# Editing a minibinder against molybdenum cofactor cytidylyltransferase

The target is molybdenum cofactor cytidylyltransferase from Lentimicrobium, or possibly one domain of it. The site comprises strands, neighbouring loops and parts of helices, with both hydrophobic and charged side chains. The binder is a 65-residue miniprotein.

Target sequence: MGMGGHVSCVILAAGNSGRMGCHKALLQFDESRTFIQQLTGVYHLAGAGQIIVVCSPALALQLNESADFFGCPVELVINSNPEAGRFYSLKSGLERVTEGNCCFFQNVDNPFTCVELLDLLQKSFRGDGCLIPVCCGRPGHPVLLGREMIRKILEDREQHSRIDDFLKASGPEYVAVPFKGIPANINTPEEYLKFFGRDSQKENSCIHPPG

Starting binder: MDYEPDFKSSPEVRELAQGIARHGLDENKKIVNFRGYVIEDGEIKKVRATFEKRGDKFVLTDLKV

Nothing here is measured: every structure and every effect on binding is a computed estimate. Each round edits the best design so far, called the reference, and is compared with it.

## Round 1: L25Y

L25Y, in a binder loop, lowers predicted affinity. Neither the starting design nor this aromatic variant can be placed reliably on the target, so contacts cannot explain the difference. Leu25 stays.

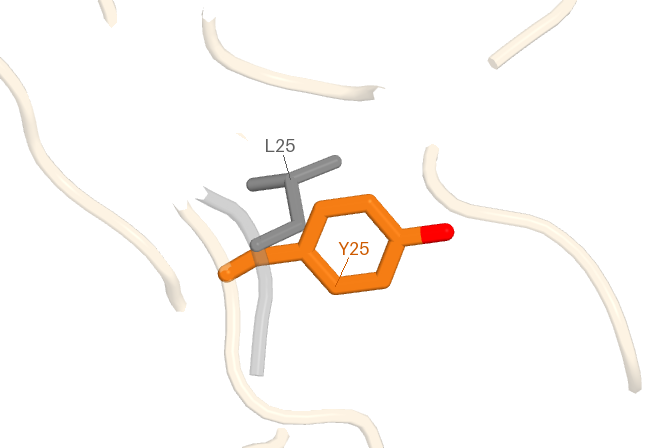
L25Y, with the old binder overlaid on the new pose; close-ups show old side chains in gray, new ones in orange and target residues in blue, though none is near enough to draw here. Dashes in these pictures mark polar contacts in a single prediction; the description keeps to bonds found in a majority of the models.

## Round 2: E15K+Q18G+Y37F

E15K+Q18G+Y37F is predicted to bind worse. It reverses a charge and introduces a flexible glycine in the binder's first helix, and removes a hydroxyl from its first strand. The binding position remains uncertain, and no single edit can be blamed. All three are dropped.

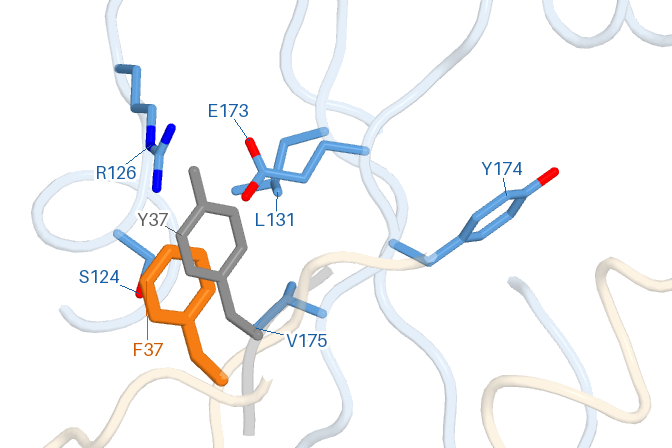
Y37F beside target Ser124, Arg126, Glu173 and Val175.

## Round 3: E15V

With E15V, predicted binding is reduced. Valine branches close to the backbone and generally suits a helix less well than glutamate, which may matter, but neither design offers dependable contacts to compare. The starting design remains the reference.

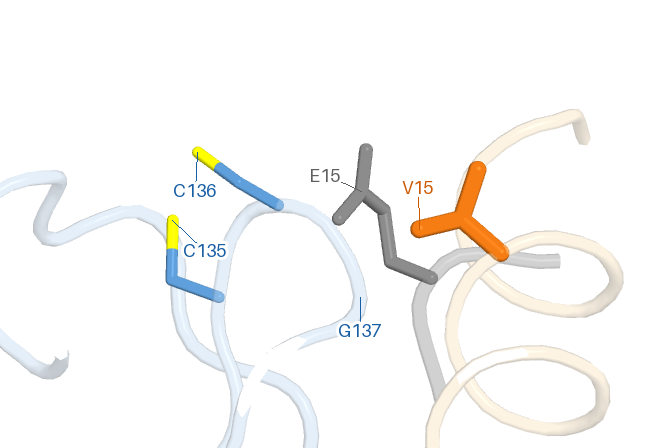
E15V near target Cys135, Cys136 and Gly137.

## Round 4: Y37K

Y37K, in the first strand, is predicted to be advantageous. The binder now takes a well-defined position. Its Lys37 forms a salt bridge with target Glu173, hydrogen-bonds to the backbone of target Ser124, and rests against both residues and Val175. The backbone of Lys37 also hydrogen-bonds to those of target Tyr174 and Ala176, pairing a binder strand with a target strand.

Lysine plausibly fits because its slender chain can lie along the surface while presenting a positive tip to an acid, which tyrosine cannot do. Y37K enters the reference.

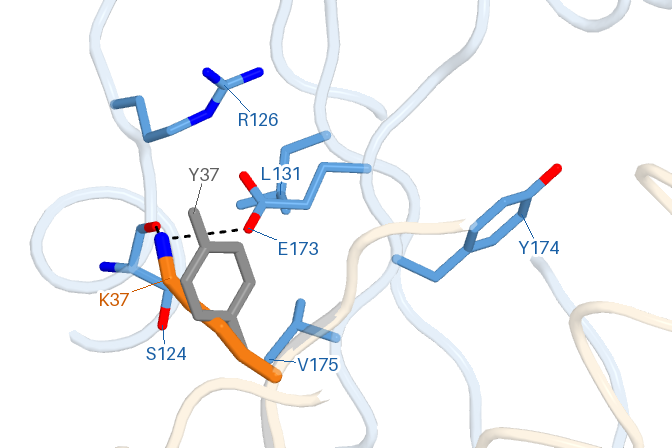
Y37K among target Ser124, Glu173, Tyr174 and Val175.

## Round 5: E12V+A17L+V38I

Predicted affinity is much higher with E12V+A17L+V38I. The contacts do not account for this. Before and after, binder positions 12 (first helix) and 38 (first strand) only graze target Ala176, while helix position 17 makes no consistent contact.

The added hydrophobic side chains might stabilize the binder's own fold, but their separate contributions are unknown. All three edits are carried forward.

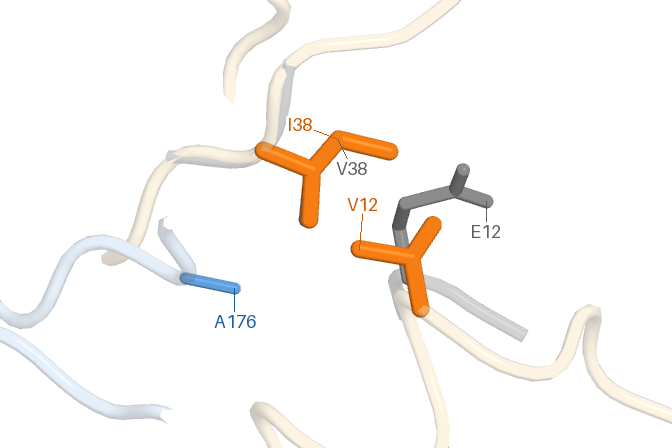
E12V and V38I with target Ala176.

## Round 6: I39T

I39T is predicted to be very damaging. In the reference, Ile39 on the binder's first strand lies against Leu120 in a target helix; with threonine, the binder has no reliable placement. Threonine keeps the branching but is smaller and polar, suggesting that this spot needs a well-fitted hydrophobic side chain. Ile39 is retained.

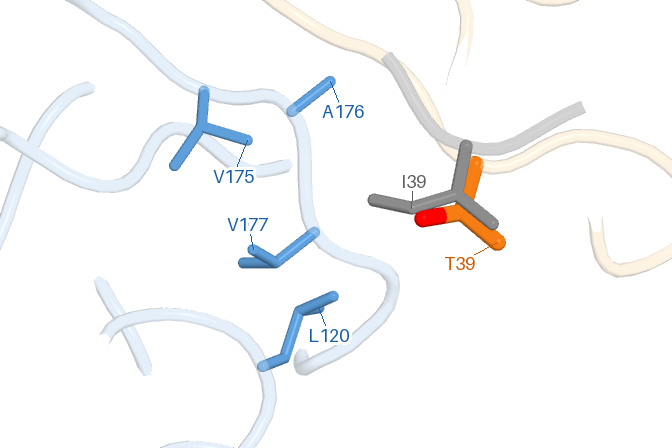
I39T with target Leu120, Val175, Ala176 and Val177.

## Round 7: D26A

The loop edit D26A sharply reduces predicted binding. Binder Asp26 only brushes target Lys168, yet the complex becomes uncertain without it. So light a contact explains little. Aspartate may shape the binder's loop or attract the lysine from a distance, and it stays in the reference.

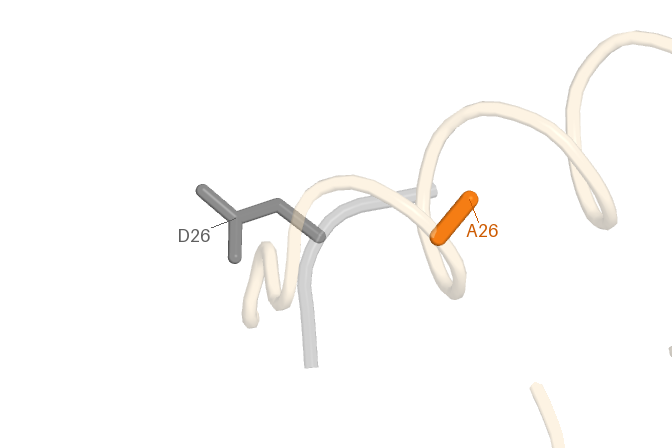
D26A, with the old binder overlaid on the new pose and no target residue near enough to draw.

## Round 8: K37R

K37R is predicted to bind worse. Arginine preserves the strand pairing, the salt bridge to target Glu173 and the hydrogen bond to target Ser124. However, it also reaches target Arg126, bringing two positive groups together. That repulsion is a likely cost of the longer side chain, and Lys37 is kept.

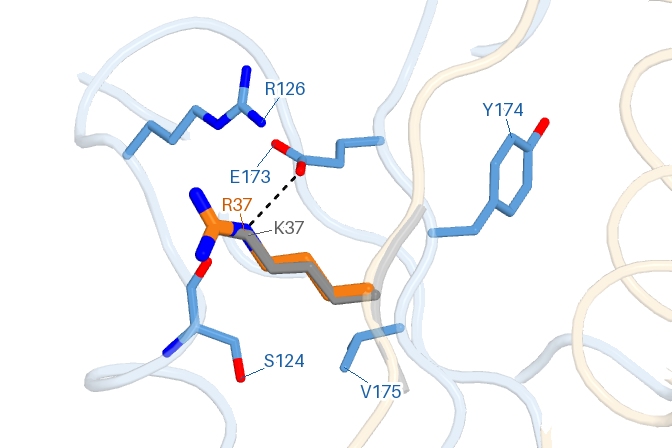
K37R with target Ser124, Arg126 and Glu173.

## Round 9: H23W+D26Y+I44R

H23W+D26Y+I44R gives much lower predicted affinity. In the reference, His23 on the binder's first helix nestles against target Pro139, Lys168 and Tyr174, hydrogen-bonding to the tyrosine. Ile44, on the binder's second strand, leans on target Lys123.

The variant has no dependable binding position. Tryptophan may be too bulky, arginine may repel Lys123, and replacing Asp26 was already costly in round 7. These possibilities cannot be separated, and the set is discarded.

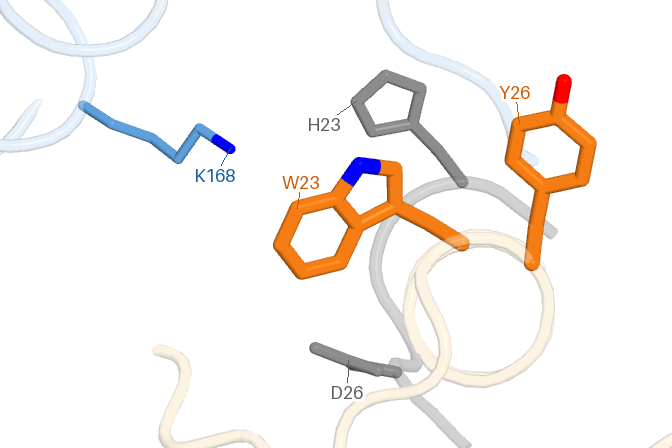
H23W and D26Y with target Lys168, the old binder overlaid on the new pose.

## Round 10: G19K+I20L+I39L

G19K+I20L+I39L is predicted to be very harmful. In the reference helix, Gly19 shares a backbone hydrogen bond with target Gly137, and Ile20 touches target Tyr174; on the binder strand, Ile39 meets target Leu120.

After the edits, the binder can no longer be positioned with confidence. Lysine could obstruct the close approach that glycine allows, and either leucine could fit differently. None is adopted.

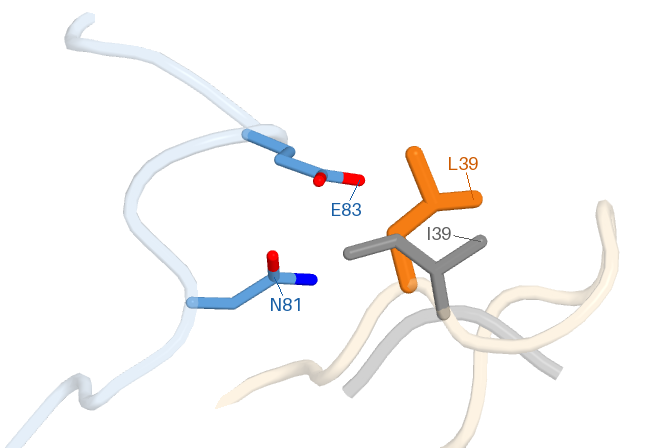
I39L with target Asn81 and Glu83, the old binder overlaid on the new pose.

## Round 11: I20L

I20L alone is predicted to bind far worse. Both side chains contact target Tyr174, so no lost partner explains the result. Moving the branch one carbon outward may disturb the fit against the ring or within the binder.

This edit could thus account for part of the previous round's loss, though it does not clear the other two. The reference keeps Ile20.

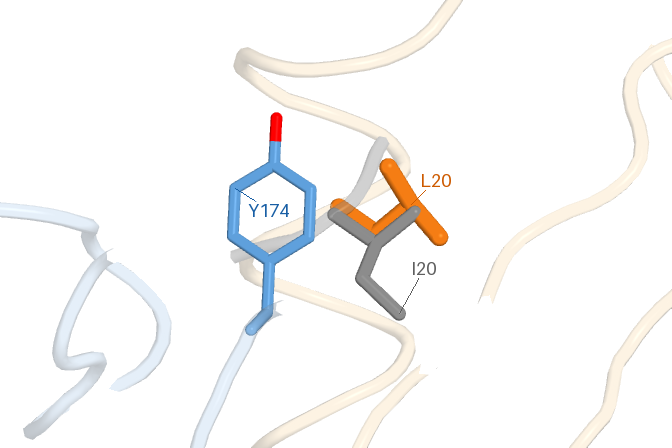
I20L beside target Tyr174.

## Round 12: P5I

Predicted binding is improved by P5I, in a loop near the binder's N-terminus. Neither proline nor isoleucine has a lasting contact with the target. Elsewhere, binder His23 gains a contact with target Ile132, while binder Arg22 loses one with target Arg138.

The effect seems indirect, perhaps a small adjustment in how the helix sits. P5I joins the reference.

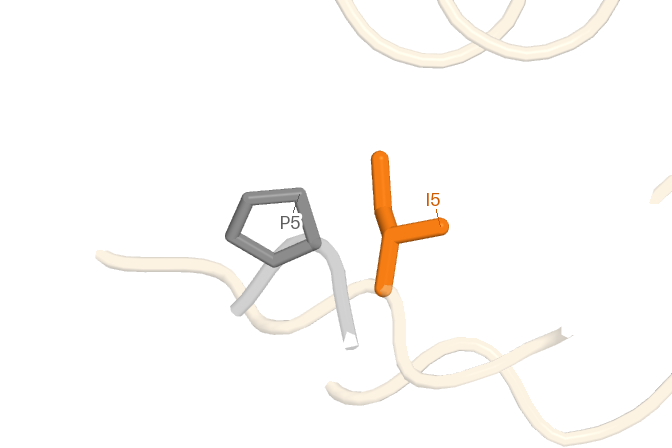
P5I, with no target residue near enough to draw.

## Round 13: R22Y+L25D+I38A

With R22Y+L25D+I38A, predicted affinity is far lower. Arg22 in the binder helix hydrogen-bonds to the backbone of target Gly137; tyrosine gives this up and lies against target Arg138 and Pro139. The backbone hydrogen bond from binder position 25 to target Lys168 fades to a glancing contact. Binder Ala38, like isoleucine before it, only skims target Ala176.

Binder His23 and Ile44 also lose their contacts with target Ile132 and Lys123, respectively. The missing hydrogen bonds may contribute, but no edit is isolated, and none is kept.

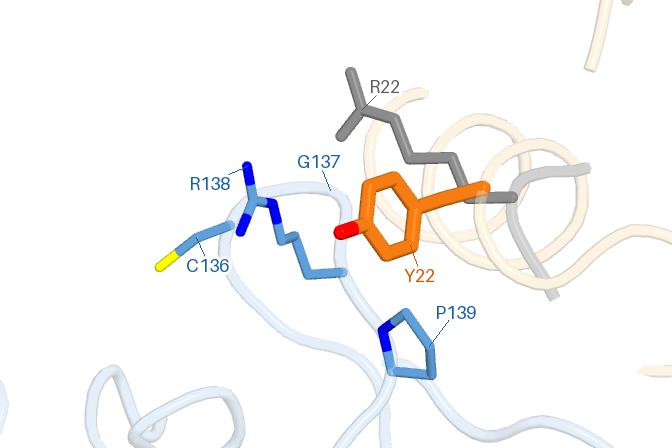
R22Y with target Cys136, Gly137, Arg138 and Pro139.

## Round 14: G19F+I20M+H23D

The helix edits G19F+I20M+H23D are predicted to be highly damaging. Binder Phe19 contacts target Val134, Pro139 and Tyr174 but lacks the backbone bond to Gly137. Binder Met20 no longer holds against Tyr174. Binder Asp23 gains a salt bridge and a backbone hydrogen bond with target Lys168, at the cost of histidine's packing and its bond to Tyr174.

Other contacts shift too. Binder Val12 and Ile39 gain contacts around target Ala176, while binder Leu16, Gln18 and Phe34 lose theirs with target Val175, Gly137 and Tyr174, respectively. The new interactions apparently do not compensate for the old arrangement, and the reference stands.

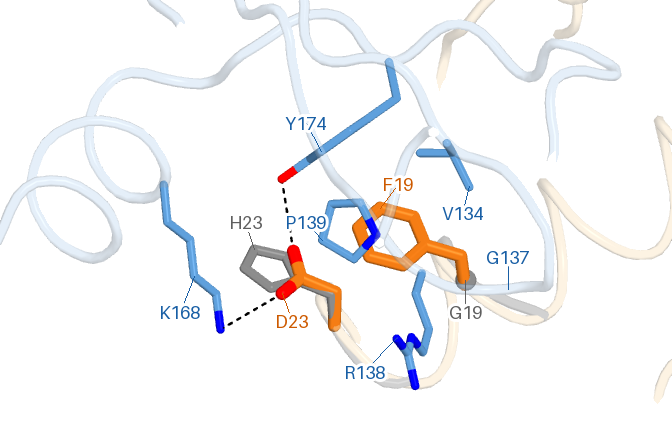
H23D and G19F with target Val134, Gly137, Pro139, Lys168 and Tyr174, the old binder overlaid on the new pose.

## Round 15: G24L+G36A+K37L

G24L+G36A+K37L greatly reduces predicted binding. Binder Gly24, in the helix, and Gly36, in the first strand, both lightly touch target Tyr174, so added side chains might crowd the interface. Leucine at binder position 37 cannot make lysine's salt bridge or side-chain hydrogen bond. Any of these could explain why the variant has no clear placement, and all are dropped.

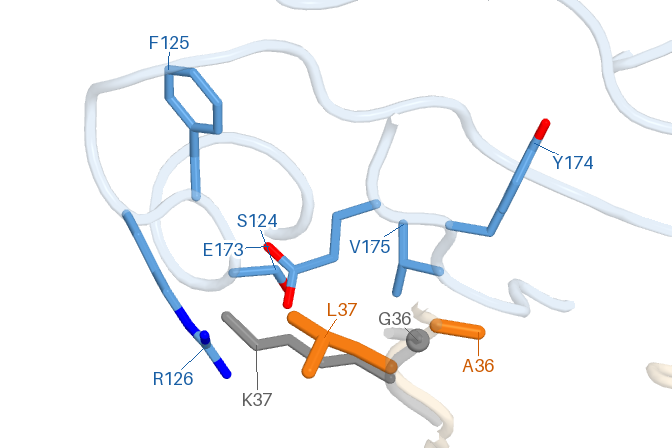
K37L and G36A with target Ser124, Glu173, Tyr174 and Val175.

## Round 16: K37P

K37P is predicted to be severely harmful. The binder's position on the target becomes uncertain. Proline lacks both the charge that meets target Glu173 and the backbone NH used in strand pairing, so it probably undermines both roles of Lys37. Lysine stays.

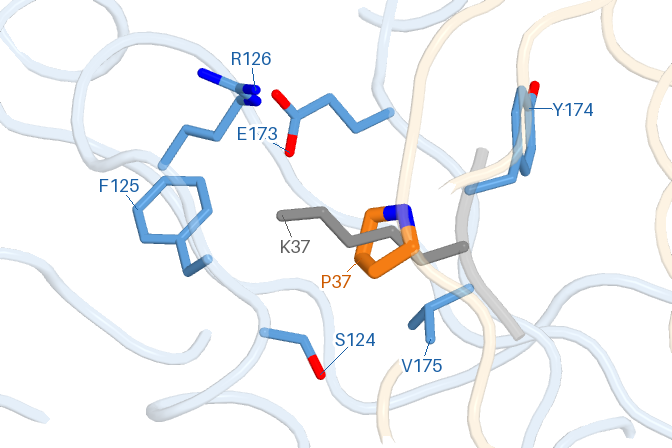
K37P with target Ser124, Glu173, Tyr174 and Val175.

## The final design: P5I+E12V+A17L+Y37K+V38I

The best design is the reference from round 12, which is predicted to bind far better than the start and has a confidently modelled interface.

Final binder: MDYEIDFKSSPVVRELLQGIARHGLDENKKIVNFRGKIIEDGEIKKVRATFEKRGDKFVLTDLKV

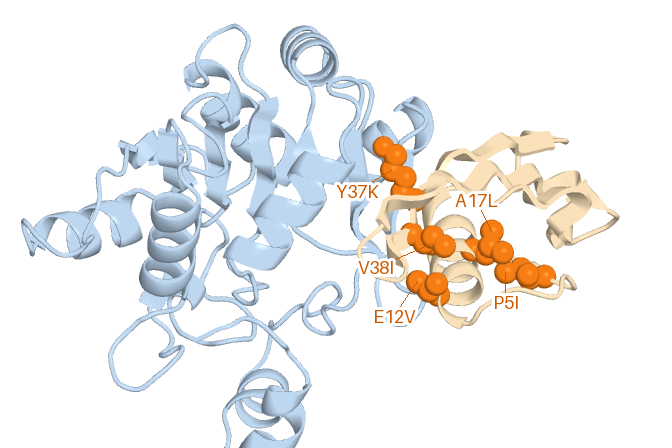
The whole final complex, with the target in pale blue, the binder in pale orange and side chains that differ from the start as orange spheres.

## What this target wants from a binder

The predictions favor a binder strand that pairs with target Tyr174 and Ala176, here through the backbones of binder Arg35 and Lys37. Lysine is the best residue tried at 37, reaching target Glu173 and Ser124 without arginine's close approach to Arg126. Hydrophobic binder Ile39 covers target Leu120, and binder Ile44 rests on target Lys123 and Ser124.

They also favor a close fit around target Tyr174, supplied by binder Leu16, Ile20, His23 and Phe34. Binder Glu15, Gly19 and Arg22 hydrogen-bond to the target's loop backbone at Cys136 and Gly137, while the backbone of binder Leu25 engages target Lys168. Keeping Gly19, Arg22 and His23 is prudent, although each is changed only alongside other edits. The favored design also has more hydrophobic residues at binder positions 5, 12, 17 and 38, the last three tested as a group, despite little or no target contact there.

The predictions argue against proline or arginine at binder position 37, polar threonine at 39 and removing Asp26. They also warn against assuming that similar side chains are interchangeable: even leucine for Ile20 greatly lowers predicted affinity.